# Side-chain swaps in a minibinder against a DUF6527 protein

The starting design is a 68-residue minibinder that lays two helices and a C-terminal loop across the strands and loops of a DUF6527 family protein from Stenotrophomonas.

Target: MRILDSILNAFRRATSYIRGDLKVISMQGDQLPERFRNRHAVLMVDHGEQWSLGLNCPCGCGEVIELLLVEEVDQNWSLHIDQIGRPTLKPSIWKSTGCRSHFWVTNGQIKWCA

Starting binder: SEEEAKIYFKEKIEEVLKNVKTGEEFEKEIEKLIKNVKSEKDKEIMLDVYYRFYKLIWKNGIKPPGFQ

Modelled complex:
């Protein structure tokens, strides 16, 4: 890696931090911790396989969202983690109960749907 | 071991999930598989794995990704 590329990534991390982008934090197991920081997306890795991604609902309702990542199951979400640790999720997240929030997670940022 | 059994049932249940569209279909297929499991401990492990998938797919308060 070129030294210039390392410097650019440091600037990207600092900007991302100030903006409040989501950051992926990996943990072992298949159960989310009871509480975790709003800025974190908790990636549960179970026996070397991505199991789920946990988020605090960005609307502020206090609910935890857990999304299945298992590749073999059609009803999953895909997760991409960029060079500075920000998640992109596909497809969107659409709550069927509670606050009924509908949003995309792109490069750690919440993009609200109408 | 218990850990090995969890991995085995996770793989078997993942294969079932490739071929079912509803929670009812999933339940029926698991009922067929569990009849062939001889150990009561292994049955408990299999059902644990089944419930974790069931909750995340059909009972998590999120519209399934295939319906968006």
């Amino acid at each position: 890696m070129r030294i210039l590329d390392s410097i650019l990534n440091a600037f990207r991390r600092a900007t991302s931090y100030i903006r409040g982008d989501l950051k992926v934090i990996s943990m072992q197991g298949d159960q989310l911790p009871e509480r975790f920081r709003n800025r974190h997306a908790v990636l549960m890795v179970d026996h070397g396989e991505q199991w789920s991604l946990g988020l605090n609902c960005p609307c502020g309702c206090g609910e935890v969202i857990e999304l299945l990542l298992v590749e073999e199951v059609d009803q999953n979400w895909s997760l991409h983690i960029d060079q500075i640790g920000r998640p992109t999720l596909k497809p969107s997240i659409w709550k069927s109960t509670g606050c009924r929030s509908h949003f995309w997670v792109t490069n750690g940022q919440i993009k609200w749907c109408a | 071991s218990e850990e090995e059994a969890k991995i085995y049932f996770k793989e078997k249940i993942e294969e079932v999930l490739k071929n079912v569209k509803t929670g009812e279909e999933f339940e029926k297929e698991i009922e067929k598989l569990i009849k062939n499991v001889k150990s009561e401990k292994d049955k408990e492990i299999m059902l644990d794995v089944y419930y974790r998938f069931y909750k995340l797919i059909w009972k998590n308060g999120i519209k399934p990704p295939g319906f968006q």

Every structure and binding effect here is computed, not measured.

Binder helix 1 runs past the target's H47 and its acidic D46, E49 and E72. Helix 3 sets F53, L56 and I57 against a hydrophobic patch formed by target W51, L68, V70 and V73. The binder's tail then follows target residues 91 to 96, hydrogen bonding along their backbone. Each round modifies the best design so far, called the parent.

## Round 1: F53I

With F53I, in helix 3, predicted affinity decreases. The phenylalanine spans target W51, L68, V70 and V73, whereas isoleucine reaches only W51. Both are hydrophobic, so the likely problem is shape: a short, branched side chain cannot cover the same surface as the ring. The starting design remains the parent.

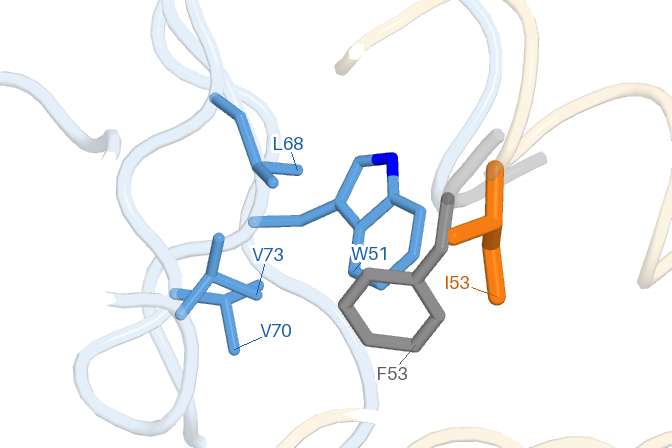
F53I beside target W51, L68, V70 and V73, with the old side chain gray, the new one orange and target residues blue. Throughout, dashed lines are the polar contacts of just the one model drawn; a bond that most other predictions lack is treated as absent in the text.

## Round 2: E14V+P65L

Pairing E14V in helix 1 with P65L in the tail decreases predicted affinity. Valine removes a negative charge near target E49 and E72, which looks harmless. Leucine, however, leaves the proline's seat among target Q75, N76, W77 and P91. Binder P64 partly fills in, and binder K63 loses its backbone hydrogen bond to target W94. A displaced tail is a plausible cause, though the two swaps cannot be separated. Neither is kept.

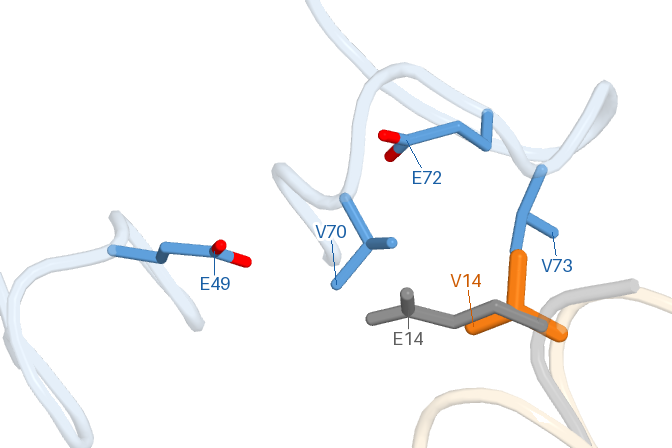
E14V with target E49, V70, E72 and V73.

## Round 3: K55R

Predicted affinity increases with K55R. The lysine, on helix 3, has no lasting contact with the target, while arginine forms a salt bridge to target E66. The charge is the same, so the gain probably comes from the longer reach and broader hydrogen-bonding edge of the guanidinium group. R55 is carried forward.

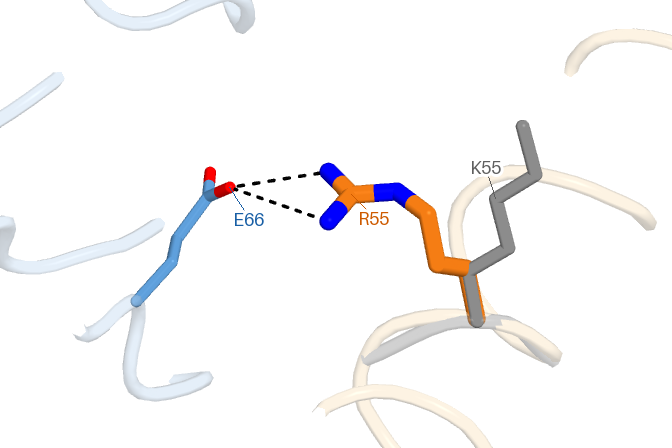
K55R and target E66.

## Round 4: E14K+G66N

Together, E14K and G66N increase predicted affinity. Binder position 14 still lies against target V70 and E72, but the charge reversal turns its likely repulsion from E49 and E72 into salt bridges with both. In the tail, N66 only grazes target D74 and Q75, where glycine had no consistent contact. The lysine is the more persuasive explanation, although it is not tested alone. Both swaps join the parent.

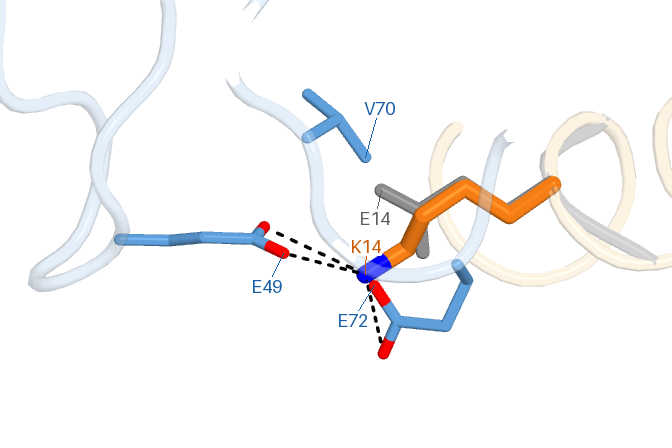
E14K among target E49, V70 and E72.

## Round 5: L56P

L56P brings a large decrease in predicted affinity. The leucine rests on target W51, E66 and L68; with proline, the binder can no longer be placed reliably on the target. Proline lacks the amide hydrogen that a helix needs, so it may distort helix 3 as well as remove those contacts. The parent keeps L56.

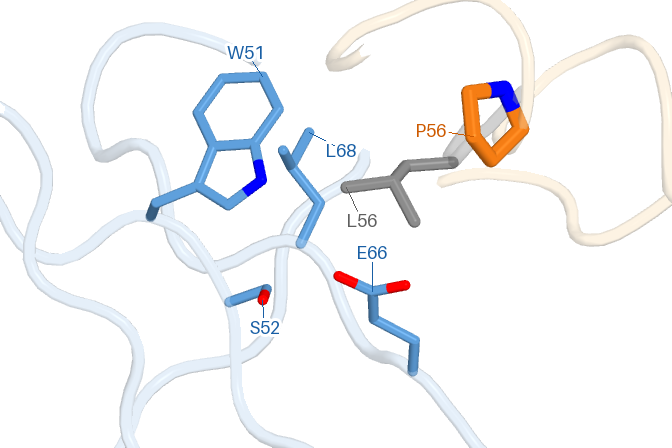
L56P laid onto the parent's pose, with target W51, S52, E66 and L68.

## Round 6: F53H+K63R

Predicted affinity decreases sharply with F53H+K63R. In the parent, F53 covers the hydrophobic patch and K63 lies along target W94 and S96. The variant has no trustworthy binding arrangement, so its contacts cannot be read. A polar imidazole on that patch seems a likelier culprit than the conservative change in the tail, but this is chemical inference only. Both swaps are dropped.

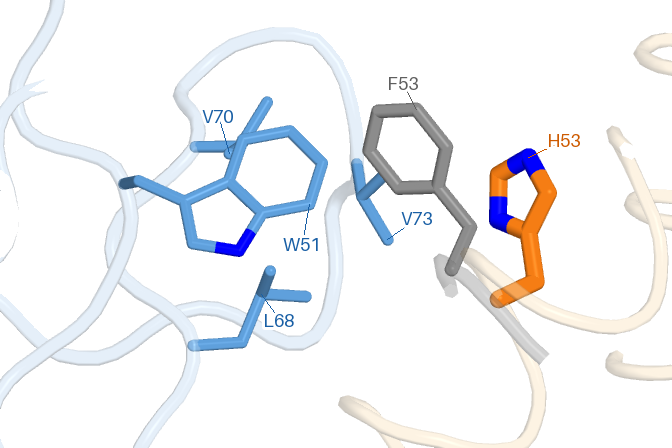
F53H with target W51, L68, V70 and V73.

## Round 7: K10L+L17M

Two helix 1 swaps, K10L and L17M, greatly decrease predicted affinity. Binder K10 forms salt bridges with target D46 and E49 while leaning on W51. Leucine cannot pair with the acids and only brushes D46 and W51. Methionine at 17 preserves the contact with target V73, so suspicion falls mainly on the lost lysine, without proof. The parent stands.

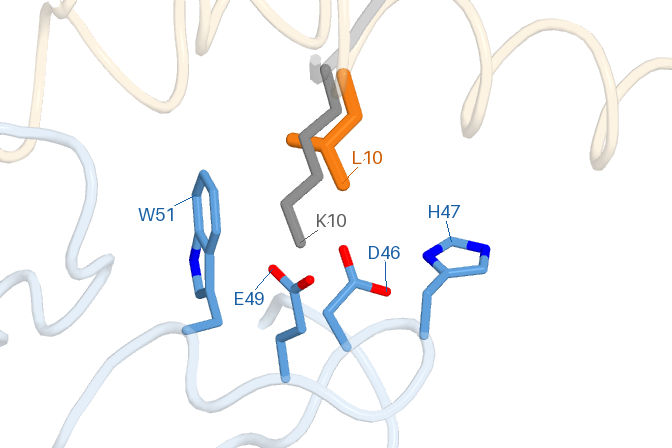
K10L near target D46, H47, E49 and W51.

## Round 8: F53P

With F53P, predicted affinity decreases steeply. Of the ring's broad contact with the hydrophobic patch, only a glancing touch on target L68 survives. Helix 1 is affected too, as binder K10 and K14 lose their salt bridges to target E49 and E72, respectively. Lost packing and a strained helix 3 probably both contribute, and F53 stays.

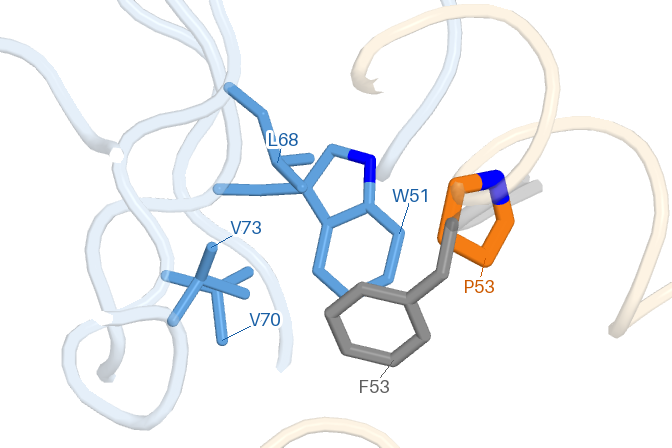
F53P facing target W51, L68, V70 and V73.

## Round 9: K63I

K63I leaves predicted affinity essentially unchanged. Like lysine, isoleucine lies against target W94 and S96 and keeps the backbone hydrogen bond to W94. This tail position seems to work mainly through its main chain, with little need for a positive charge. The swap is not adopted.

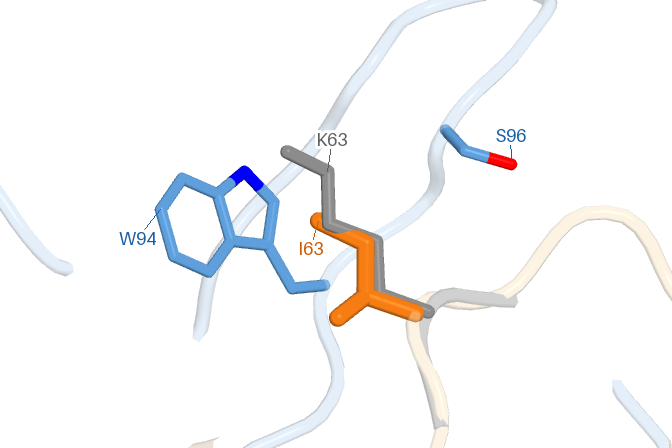
K63I alongside target W94 and S96.

## Round 10: L56M

The L56M swap decreases predicted affinity. Methionine touches the same target residues as leucine, W51, E66 and L68, so its own contacts do not explain the result. Nearby pairings shift: binder K10 trades target E49 for D30, and binder R52 leaves target W51. The branched, less flexible leucine may simply fit better, and it is retained.

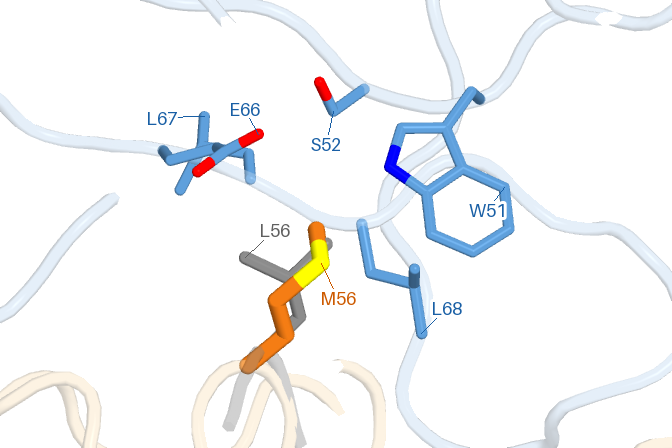
L56M with target W51, S52, E66, L67 and L68.

## Round 11: I62Q

A large decrease in predicted affinity follows I62Q. This tail isoleucine nestles among target I65, L67, W77, I93 and K95, a mostly hydrophobic pocket. Glutamine keeps only I65 and W77, and binder F53 also slips off target L68. The polar amide probably gives up water without finding good partners in return. I62 remains.

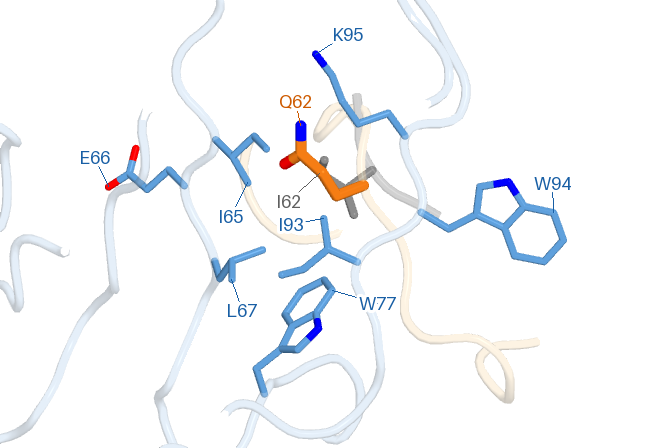
I62Q amid target I65, L67, W77, I93, K95 and their neighbors.

## Round 12: K10H+I57H

Combining K10H with I57H decreases predicted affinity by a wide margin. H10 still meets target W51 but, being shorter and mostly neutral, makes neither salt bridge to D46 or E49. On helix 3, H57 keeps target V73 and Q75 but loses L68, while binder F53 loses target L68 and V70. Charge pairing and hydrophobic packing both suffer, so the blame cannot be divided. Neither histidine is kept.

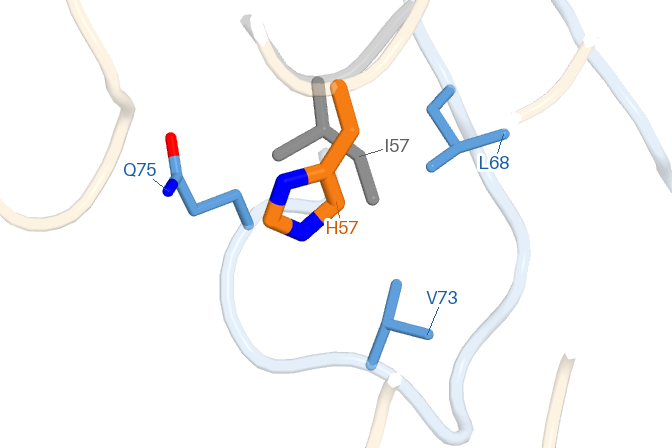
I57H beside target L68, V73 and Q75.

## Round 13: K63Y

Predicted affinity holds about level with K63Y. Tyrosine preserves the backbone bond to target W94 and adds a contact with target K95, which binder I62 gives up. Binder F67 also reaches W94, to no evident net benefit. As with isoleucine, the backbone appears to matter more here than the side chain. The parent keeps K63.

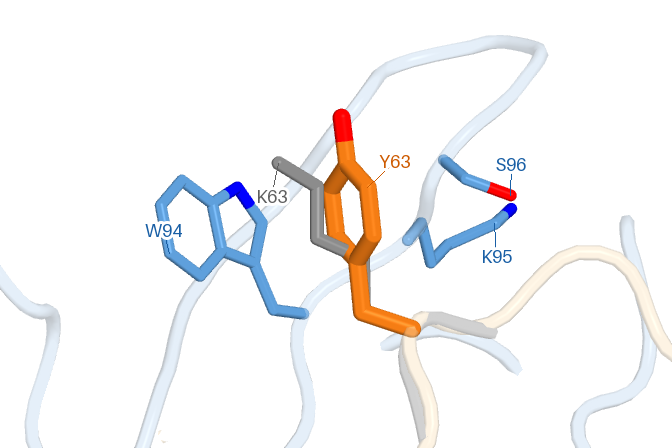
K63Y along target W94, K95 and S96.

## Round 14: R52N

R52N, in helix 3, increases predicted affinity. The arginine lies across target D30, Q31 and W51, with a salt bridge to D30. Asparagine retains W51 and hydrogen bonds to both D30 and Q31. A compact polar group may suit this spot better, with less flexibility to lose on binding, even at the price of a salt bridge. N52 enters the parent.

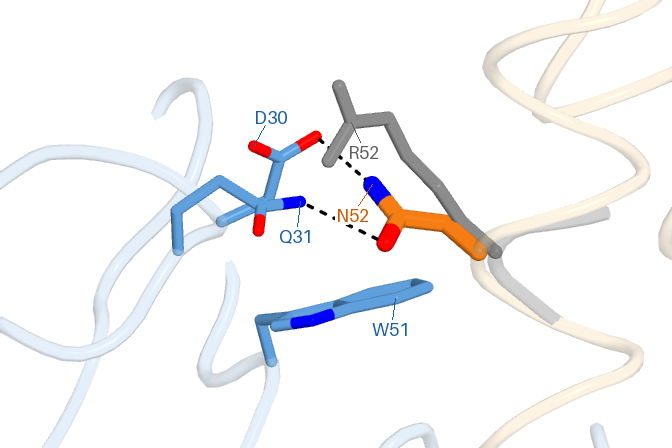
R52N with target D30, Q31 and W51.

## Round 15: R55K

Returning to lysine with R55K decreases predicted affinity. In this parent, R55 both pairs with target E66 and hydrogen bonds to the backbone of target D30, and lysine sustains neither interaction. This mirrors round 3 and supports the idea that arginine's geometry matters beyond its charge. R55 stays.

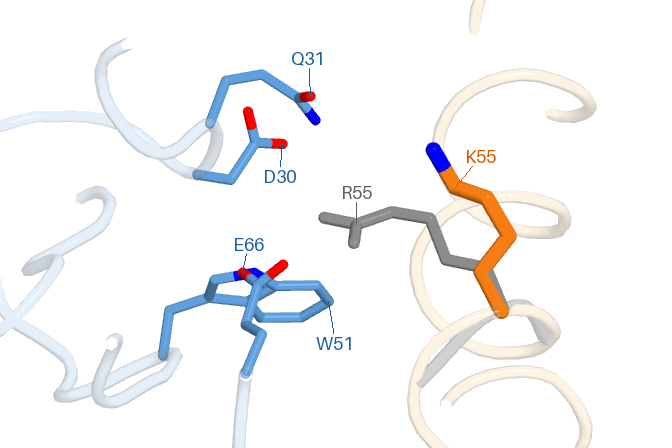
R55K near target D30, Q31, W51 and E66.

## Round 16: F53L

Predicted affinity decreases with F53L. Like isoleucine earlier, leucine touches target W51 but misses L68, V70 and V73. On helix 1, binder K6 loses target D46 and H47, and K10 switches from target E49 to D30. Neither aliphatic replacement seems broad enough to stand in for the ring, so the parent is unchanged.

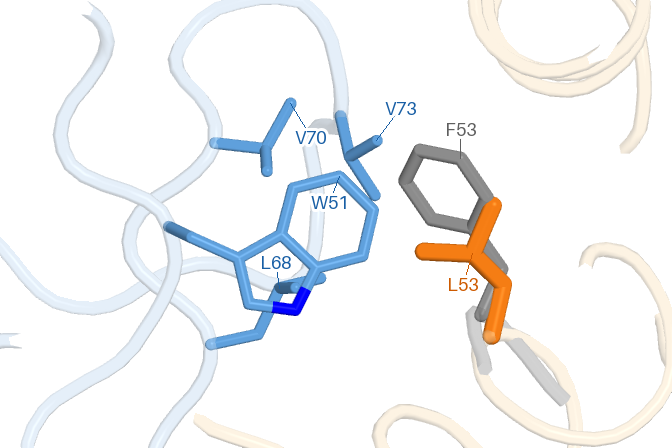
F53L against target W51, L68, V70 and V73.

## The resulting design and what the target favors

The best design is the one from round 14, carrying E14K+R52N+K55R+G66N. Its predicted affinity is far higher than that of the starting design, and its interface is modelled with confidence.

Final binder: SEEEAKIYFKEKIKEVLKNVKTGEEFEKEIEKLIKNVKSEKDKEIMLDVYYNFYRLIWKNGIKPPNFQ

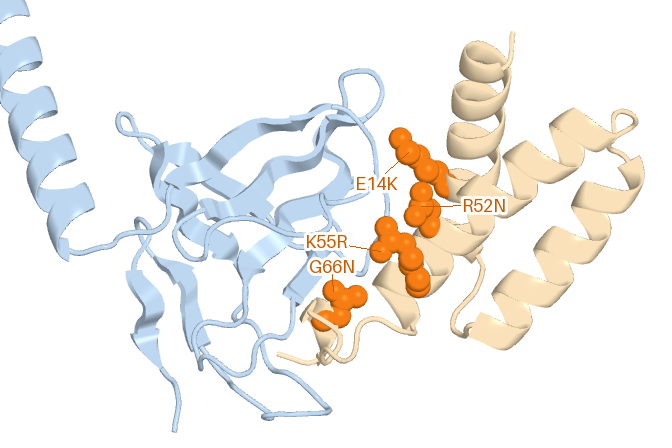
The whole final complex, with the target pale blue, the binder pale orange and side chains that differ from the start as orange spheres.

The predictions favor a closely fitted hydrophobic center. That means phenylalanine at binder position 53 to span target W51, L68, V70 and V73, leucine at 56, and isoleucine at 62 in the pocket by target W77 and I93. Binder I57 and P65 also look worth keeping, although each is changed only alongside another swap. Position 63 accepts lysine, isoleucine or tyrosine, all of which keep the backbone bond to target W94.

Around that center, they favor side chains matched to the target's acids: arginine at 55 for target E66, asparagine at 52 for target D30 and Q31 and, on the evidence of paired swaps, lysines at 10 and 14 for target D46, E49 and E72. Whether binder N66 contributes is unresolved. The things to avoid are proline at the contact positions of helix 3, smaller or polar substitutes at the hydrophobic anchors, and probably any negative charge facing the acidic rim.